Editing a minibinder against a Stenotrophomonas response regulator

The starting design is a 69-residue minibinder that lays two helices against a response regulator from Stenotrophomonas, possibly just one domain of that protein. Nothing here is measured in a lab: every structure and every outcome is computed.

Target: MPEARPSERNVHRGDDDQIPLPETIVIADANPWVRRELNQHLHPHFGADTIADARSPSEVLQQIADPRCRVLVIDPCMPTIGQTDGIPLLRRVCCLRRDLQILVLARQPQNLLRDKALPRQIAHVCGKNISAAWLRRFIDRALAEAEAA

Starting design: SEEARERLLDDLRFLIESFISFLKYYREIREEAEEEEEEDEDTEAKIAILRKTIRFYLESIIEILEQLQ

The predicted pose of the binder on its target:
Amino acid sequence: MPEARPSERNVHRGDDDQIPLPETIVIADANPWVRRELNQHLHPHFGADTIADARSPSEVLQQIADPRCRVLVIDPCMPTIGQTDGIPLLRRVCCLRRDLQILVLARQPQNLLRDKALPRQIAHVCGKNISAAWLRRFIDRALAEAEAA
Amino acid sequence: SEEARERLLDDLRFLIESFISFLKYYREIREEAEEEEEEDEDTEAKIAILRKTIRFYLESIIEILEQLQ
């Protein structure tokens, strides 16, 4: 059942299903410089209204509650009291959205895979030093997999 | 352009180094899993994530090589 949010978009009913889905991609990183750099590279390809930011675990959880979100790009190491490595956040995300494609960006992705118990739902892990072109390809593949499901 | 080609070569080096690193770890995990009779959900998850990641890096390497021709 679609939520009856007070949105003017429902007034236009019927034909707007072909408009690009806003906020389909969430970029989650505590560092504003990382979010700015990623958005600058991703906006030309995906469109600015397709991307939403999350600066904290609570914002991640808020953003993924919207079923329009299909892809989460996340550095799980966000400062919070009681969280040191972000694995509890990833587990919570997977529990809430089993259909979500999750791309993990880590400073040292091999060490993360070696040292931590990542949920099986994680689609890919890559380094933060990856170029924006390759991150775009990660996101394109994740979107295609979300549509195939 | 020469600048675009240099960027592609830098990307290629990064992708190959990452691919090799992930592949080495994947082989270590598979060998350890074969020596143990127990199934471990964490190990199975690592294998699944590594296979997807390695495939993506390999496909990306191939794409760059095609662009460089």

Residues numbered above 69 are always the target's, and all edits are in the binder. Helix 1 runs past the target's W134, N129, Q110 and R114. Helix 2 covers L113, L118 and I122, crosses the strand holding H124 and V125, and reaches W134, R137, F138 and R141. Each mutant is made from the parent sequence, meaning the best design so far.

1. D11S and E44M. In helix 1, D11 hydrogen-bonds to and rests on the target's W134, while E44 in helix 2 forms a salt bridge with R120. This mutant's affinity is estimated to be close to that of the parent sequence, which stays. S11 still touches W134 without the hydrogen bond, and M44 only grazes R120. Either both polar links are dispensable, or new contacts by Y25 and K46 make up for them.

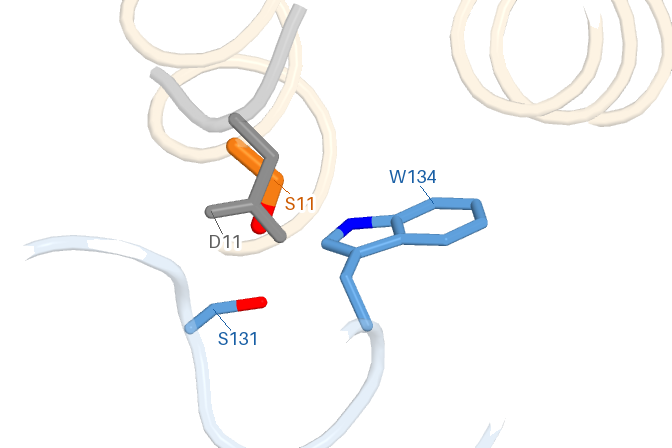
D11S beside the target's S131 and W134, with the old side chain gray, the new one orange and target residues blue. The close-ups each come from a single predicted structure, whose polar contacts are dashed; the text goes by what most predictions agree on, which may be fewer bonds.

2. I49F and K52R. Both are in helix 2, where I49 nestles among the target's L113, L118 and I122, and K52 lies against A123. Following these edits, the binder is predicted to bind more weakly, so neither is kept. No reliable bound structure emerges. A rigid ring may crowd the hydrophobic patch, though the arginine could also be responsible.

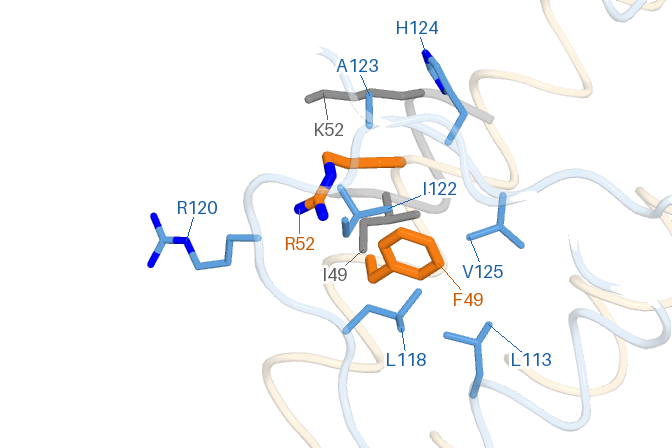
I49F and K52R among target residues including L113, L118, I122 and A123.

3. L15W. This helix 1 leucine sits against the target's W134. The mutant is likely looser than the parent sequence in the prediction, and is dropped. Its placement is uncertain, but a second bulky indole plausibly lacks room where leucine fits.

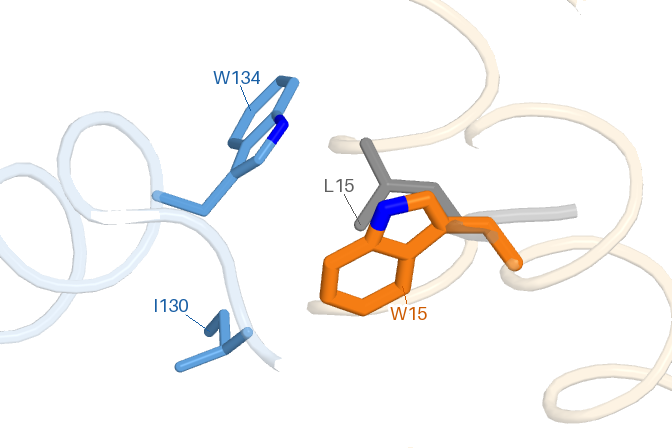
L15W near the target's I130 and W134.

4. K46R. From helix 2, K46 hydrogen-bonds to the backbone of the target's R114. The edit seems to hurt predicted binding, so lysine stays. There is no dependable pose to inspect. Since the charge is unchanged, my guess is that lysine's slim shape or bonding geometry matters.

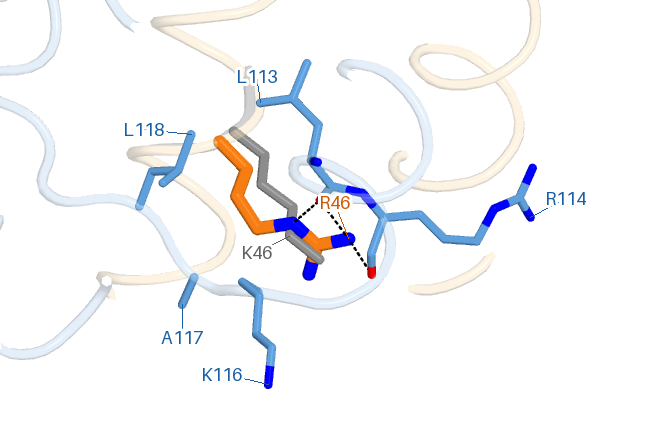
K46R beside the target's L113, R114, K116, A117 and L118.

5. I49E. The isoleucine in contact with the target's L113, L118 and I122 now changes alone. Affinity is estimated to be lower than that of the parent sequence, and the edit is discarded. The mutant cannot be placed with confidence. Burying a carboxylate among hydrocarbons is costly, and together with mutant 2 this suggests a preference for a medium-sized aliphatic side chain.

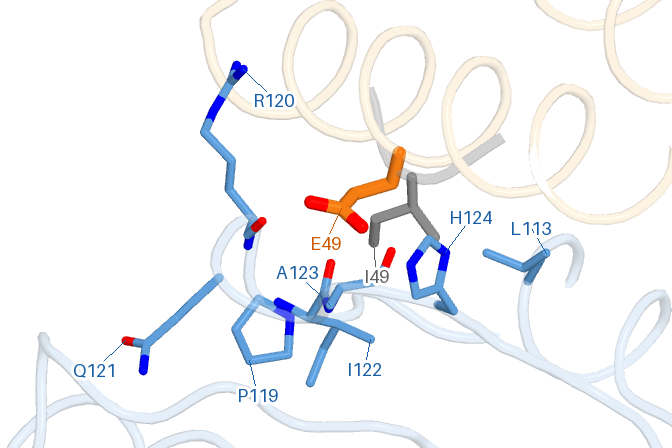
I49E laid onto the earlier design's pose, near the target's L113, R120, I122 and H124.

6. S60F. This small helix 2 residue touches only the target's W134. With the edit, the binder is expected to bind more strongly, and this becomes the parent sequence. F60 reaches R137 and F138 as well as W134. The ring probably fills space that serine leaves open, burying aromatic surface and the arginine's long stem.

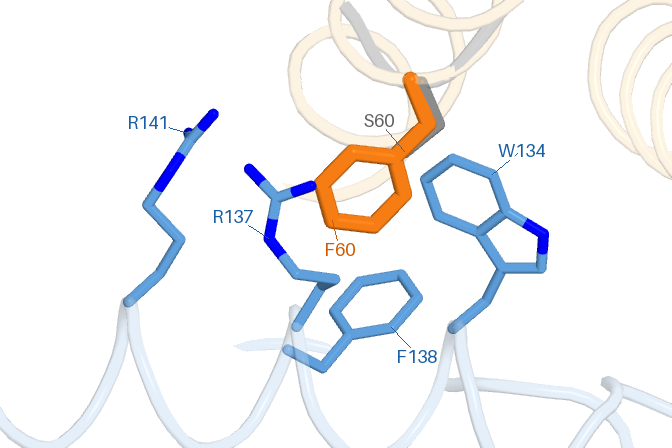
S60F facing the target's W134, R137, F138 and R141.

7. F22I and L50Y. F22 in helix 1 covers the target's P109, Q110 and L113, and L50 in helix 2 also meets L113. The mutant is modelled as far looser than the parent sequence and is rejected. No trustworthy pose results. Shrinking one residue while enlarging the other may spoil the fit around L113, but their effects cannot be separated.

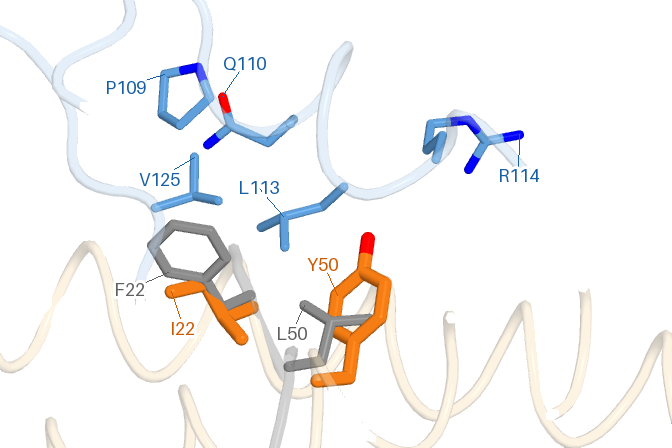
F22I and L50Y around the target's P109, Q110, L113 and R114.

8. F14E and Y25V. Along helix 1, F14 leans on the target's N129 and I130, and Y25 on L113 and R114. The pair seems to help predicted binding, and both edits carry forward. E14 just brushes N129, while V25 sits against Q110 and R114. Elsewhere, K46 picks up K116 and A117, and E44 trades a backbone hydrogen bond for a salt bridge with R120. Removing two rings may let the binder settle differently, though neither edit can be credited alone.

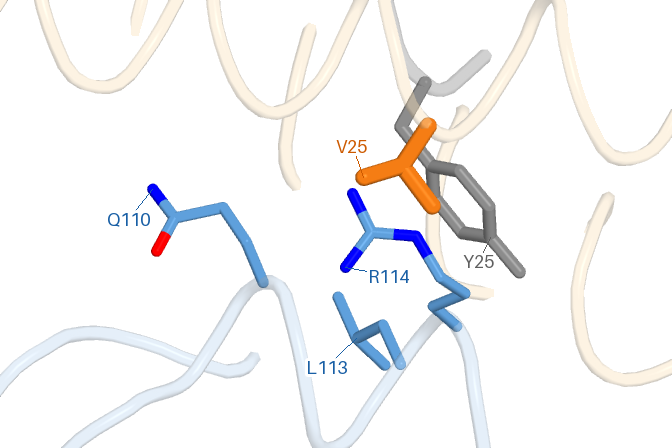
Y25V beside the target's Q110, L113 and R114.

9. K46M and T53L. K46 hydrogen-bonds to the target's R114 backbone and touches K116 and A117, while T53, also in helix 2, hydrogen-bonds to the V125 backbone. Estimated affinity is far below that of the parent sequence, so both edits go. M46 contacts L113, K116 and L118, and L53 contacts L113, H124 and V125. Both hydrogen bonds vanish, as do those from K52 to the R120 and I122 backbone. Hydrophobic contact apparently cannot replace these polar anchors.

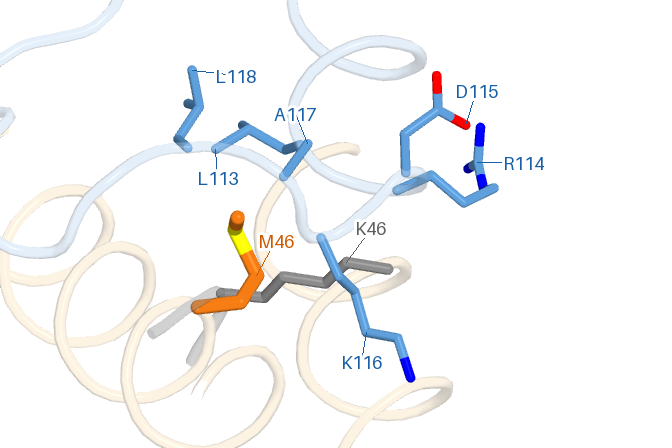
K46M next to the target's L113, R114, K116, A117 and L118.

10. I64V. Late in helix 2, I64 rests on the target's W134. After the edit, the binder is predicted to bind as strongly as before, and the parent sequence stands. V64 keeps the contact, so the extra carbon probably adds little.

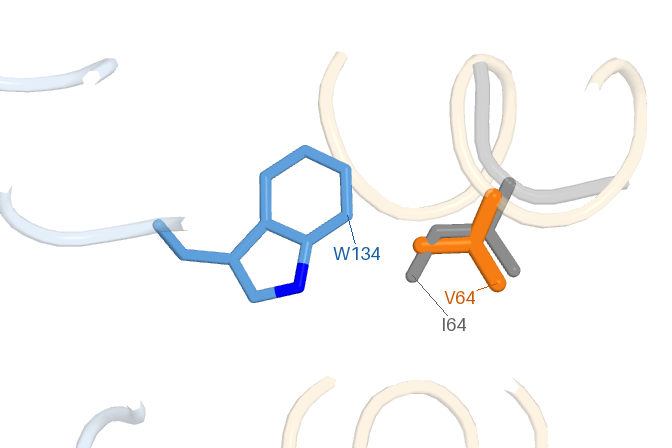
I64V beside the target's W134.

11. I29V and D42F. I29 in helix 1 skims the target's R114, and D42 in helix 2 touches A117. The mutant is computed to be about on par with the parent sequence and is not adopted. V29 has no lasting target contact, and F42 still meets only A117. K52 gains H124 and a salt bridge with E145 but loses its bond to the R120 backbone, while K46 loses K116 and A117. These shifts may cancel.

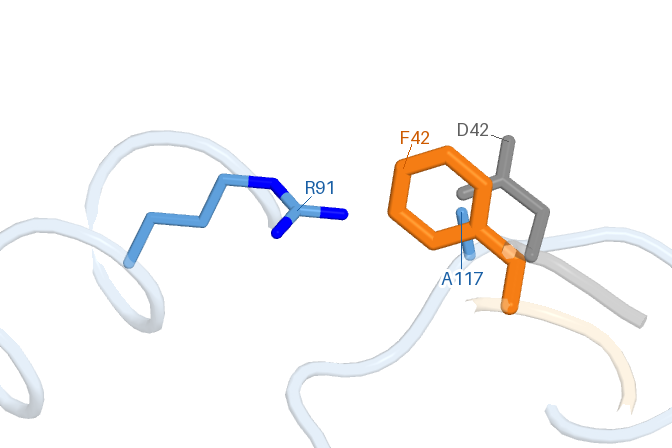
D42F near the target's R91 and A117.

12. R55K and F56A. In helix 2, R55 makes no persistent target contact, while F56 lies against the target's H124, F138 and R141. The pair seems to help predicted binding greatly, giving a new parent sequence. K55 also stays clear, and A56 retains F138 and R141. K52 gains a backbone hydrogen bond with H124, although it loses the one to R120 and K46 again loses K116 and A117. With F60 one turn away, removing the ring may relieve crowding and let the helix approach the strand. That is an inference, since F56A is not tested alone.

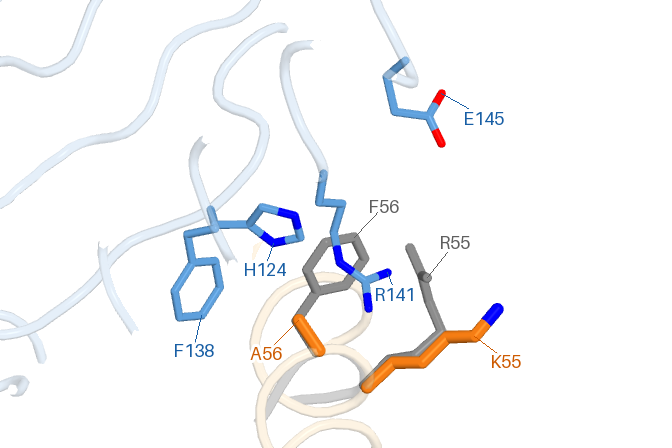
F56A and R55K near the target's H124, F138, R141 and E145.

13. K24E and E32K. Neither helix 1 residue has a regular contact with the target. Affinity is estimated to be close to that of the parent sequence, which is retained. The new side chains also stay off the target, probably explaining why the charge swap is tolerated, and K46 adds a hydrogen bond to the K116 backbone.

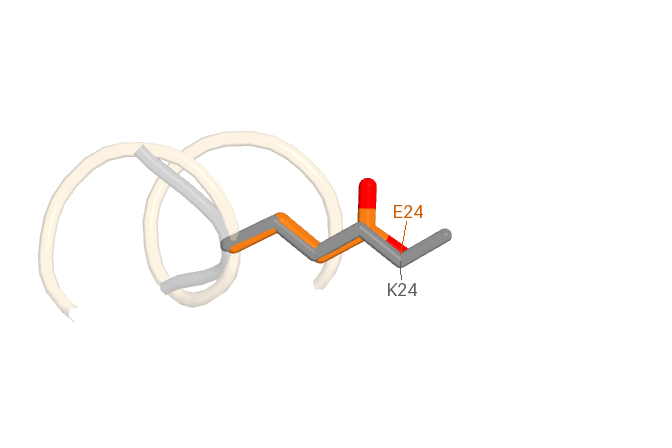
K24E, with no target residue close enough to be drawn.

14. E6R and E44K. E6 in helix 1 is away from the interface, and E44 now only grazes the target's R120. The edited binder is expected to bind as strongly as before, so nothing carries forward. R6 finds no partner, while K44 has a backbone hydrogen bond with R120, a kind of link that need not depend on charge.

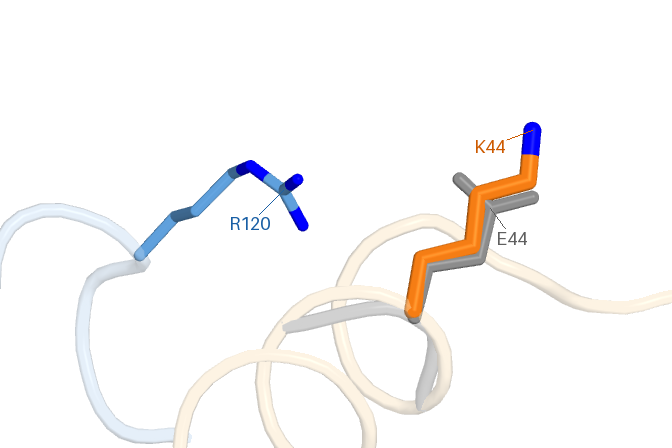
E44K, from the double mutant, beside the target's R120.

15. E44K. The glutamate at the fringe of the target's R120 changes by itself. This mutant is likely on par with the parent sequence in the prediction, and is set aside. The same backbone bond appears. With glutamate, methionine and lysine all tolerated, this side chain probably matters little.

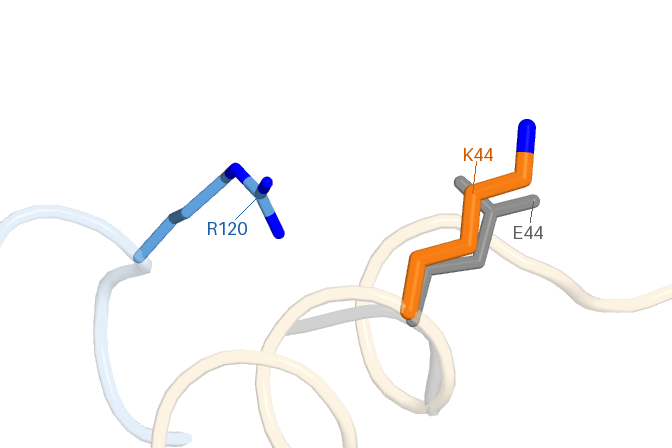
E44K alone, beside the target's R120.

16. K46E and T53Y. The old side chains hydrogen-bond to the target's backbone at R114 and V125, respectively. The pair seems to hurt predicted binding badly and is dropped. No convincing pose is found. Glutamate cannot donate lysine's hydrogen bond, and tyrosine is probably too long to reproduce threonine's, so either could be the cause.

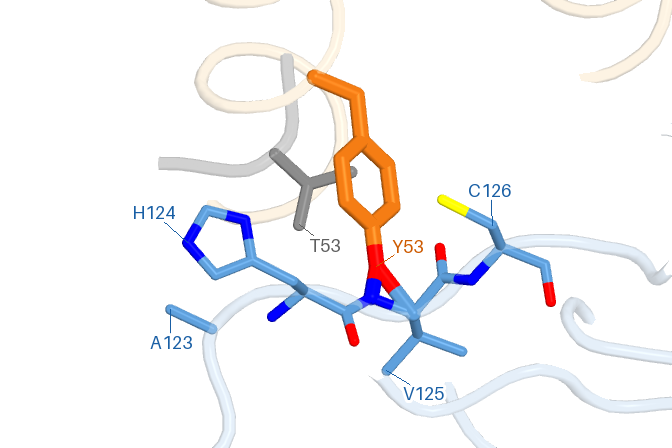
T53Y beside the target's A123, H124, V125 and C126.

17. D11F and T53I. D11 touches the target's W134 and hydrogen-bonds to it and S131, while T53 bonds to the V125 backbone. Estimated affinity is lower than that of the parent sequence, which remains. F11 rests on A133 and W134, and I53 on L113 and V125, without those hydrogen bonds. E14 gains bonds to S131, but K52 loses its backbone bond with H124. Every mutant replacing T53 fares worse, which points to its hydroxyl, although each carries a second edit.

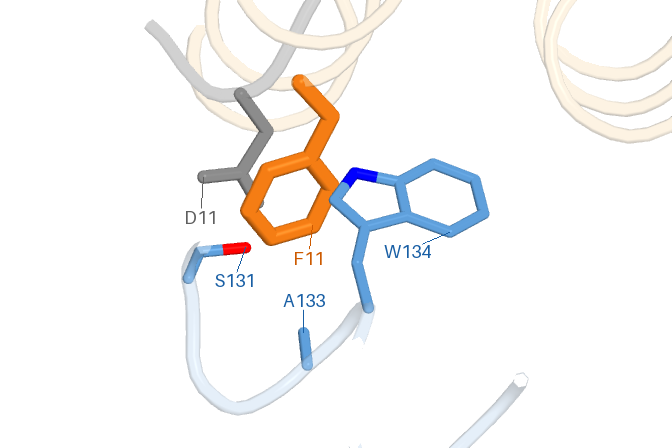
D11F near the target's S131, A133 and W134.

The best design overall is mutant 12, combining F14E, Y25V, R55K, F56A and S60F. It has a confidently modelled interface and is predicted to bind far better than the start.

Final design: SEEARERLLDDLRELIESFISFLKVYREIREEAEEEEEEDEDTEAKIAILRKTIKAYLEFIIEILEQLQ

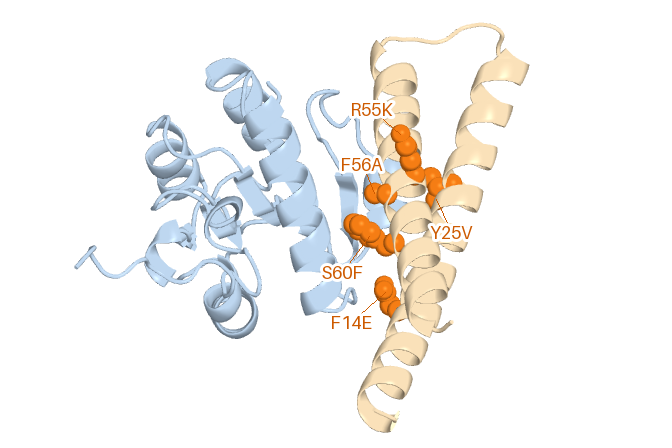
The final complex, with the target pale blue, the binder pale orange and side chains that differ from the start as orange spheres.

So what does this target want? The predictions favor hydrophobic cover for its L113 patch from the binder's F22, I49 and L50, and an aromatic at position 60 against W134, R137 and F138, with L15 and isoleucine or valine at 64 flanking W134. They favor lysine at 46 and threonine at 53 for hydrogen bonds to the target's backbone. Paired edits also support small residues at 25 and 56 and glutamate at 14. E28, D42, E59 and E63 form salt bridges with target arginines, though none is tested alone.

The predictions argue against tryptophan at 15, arginine at 46, a negative charge or probably a ring at 49, and trading the backbone hydrogen bonds for hydrophobic bulk. Binder positions 6, 24, 32 and 44 appear to tolerate charge reversal.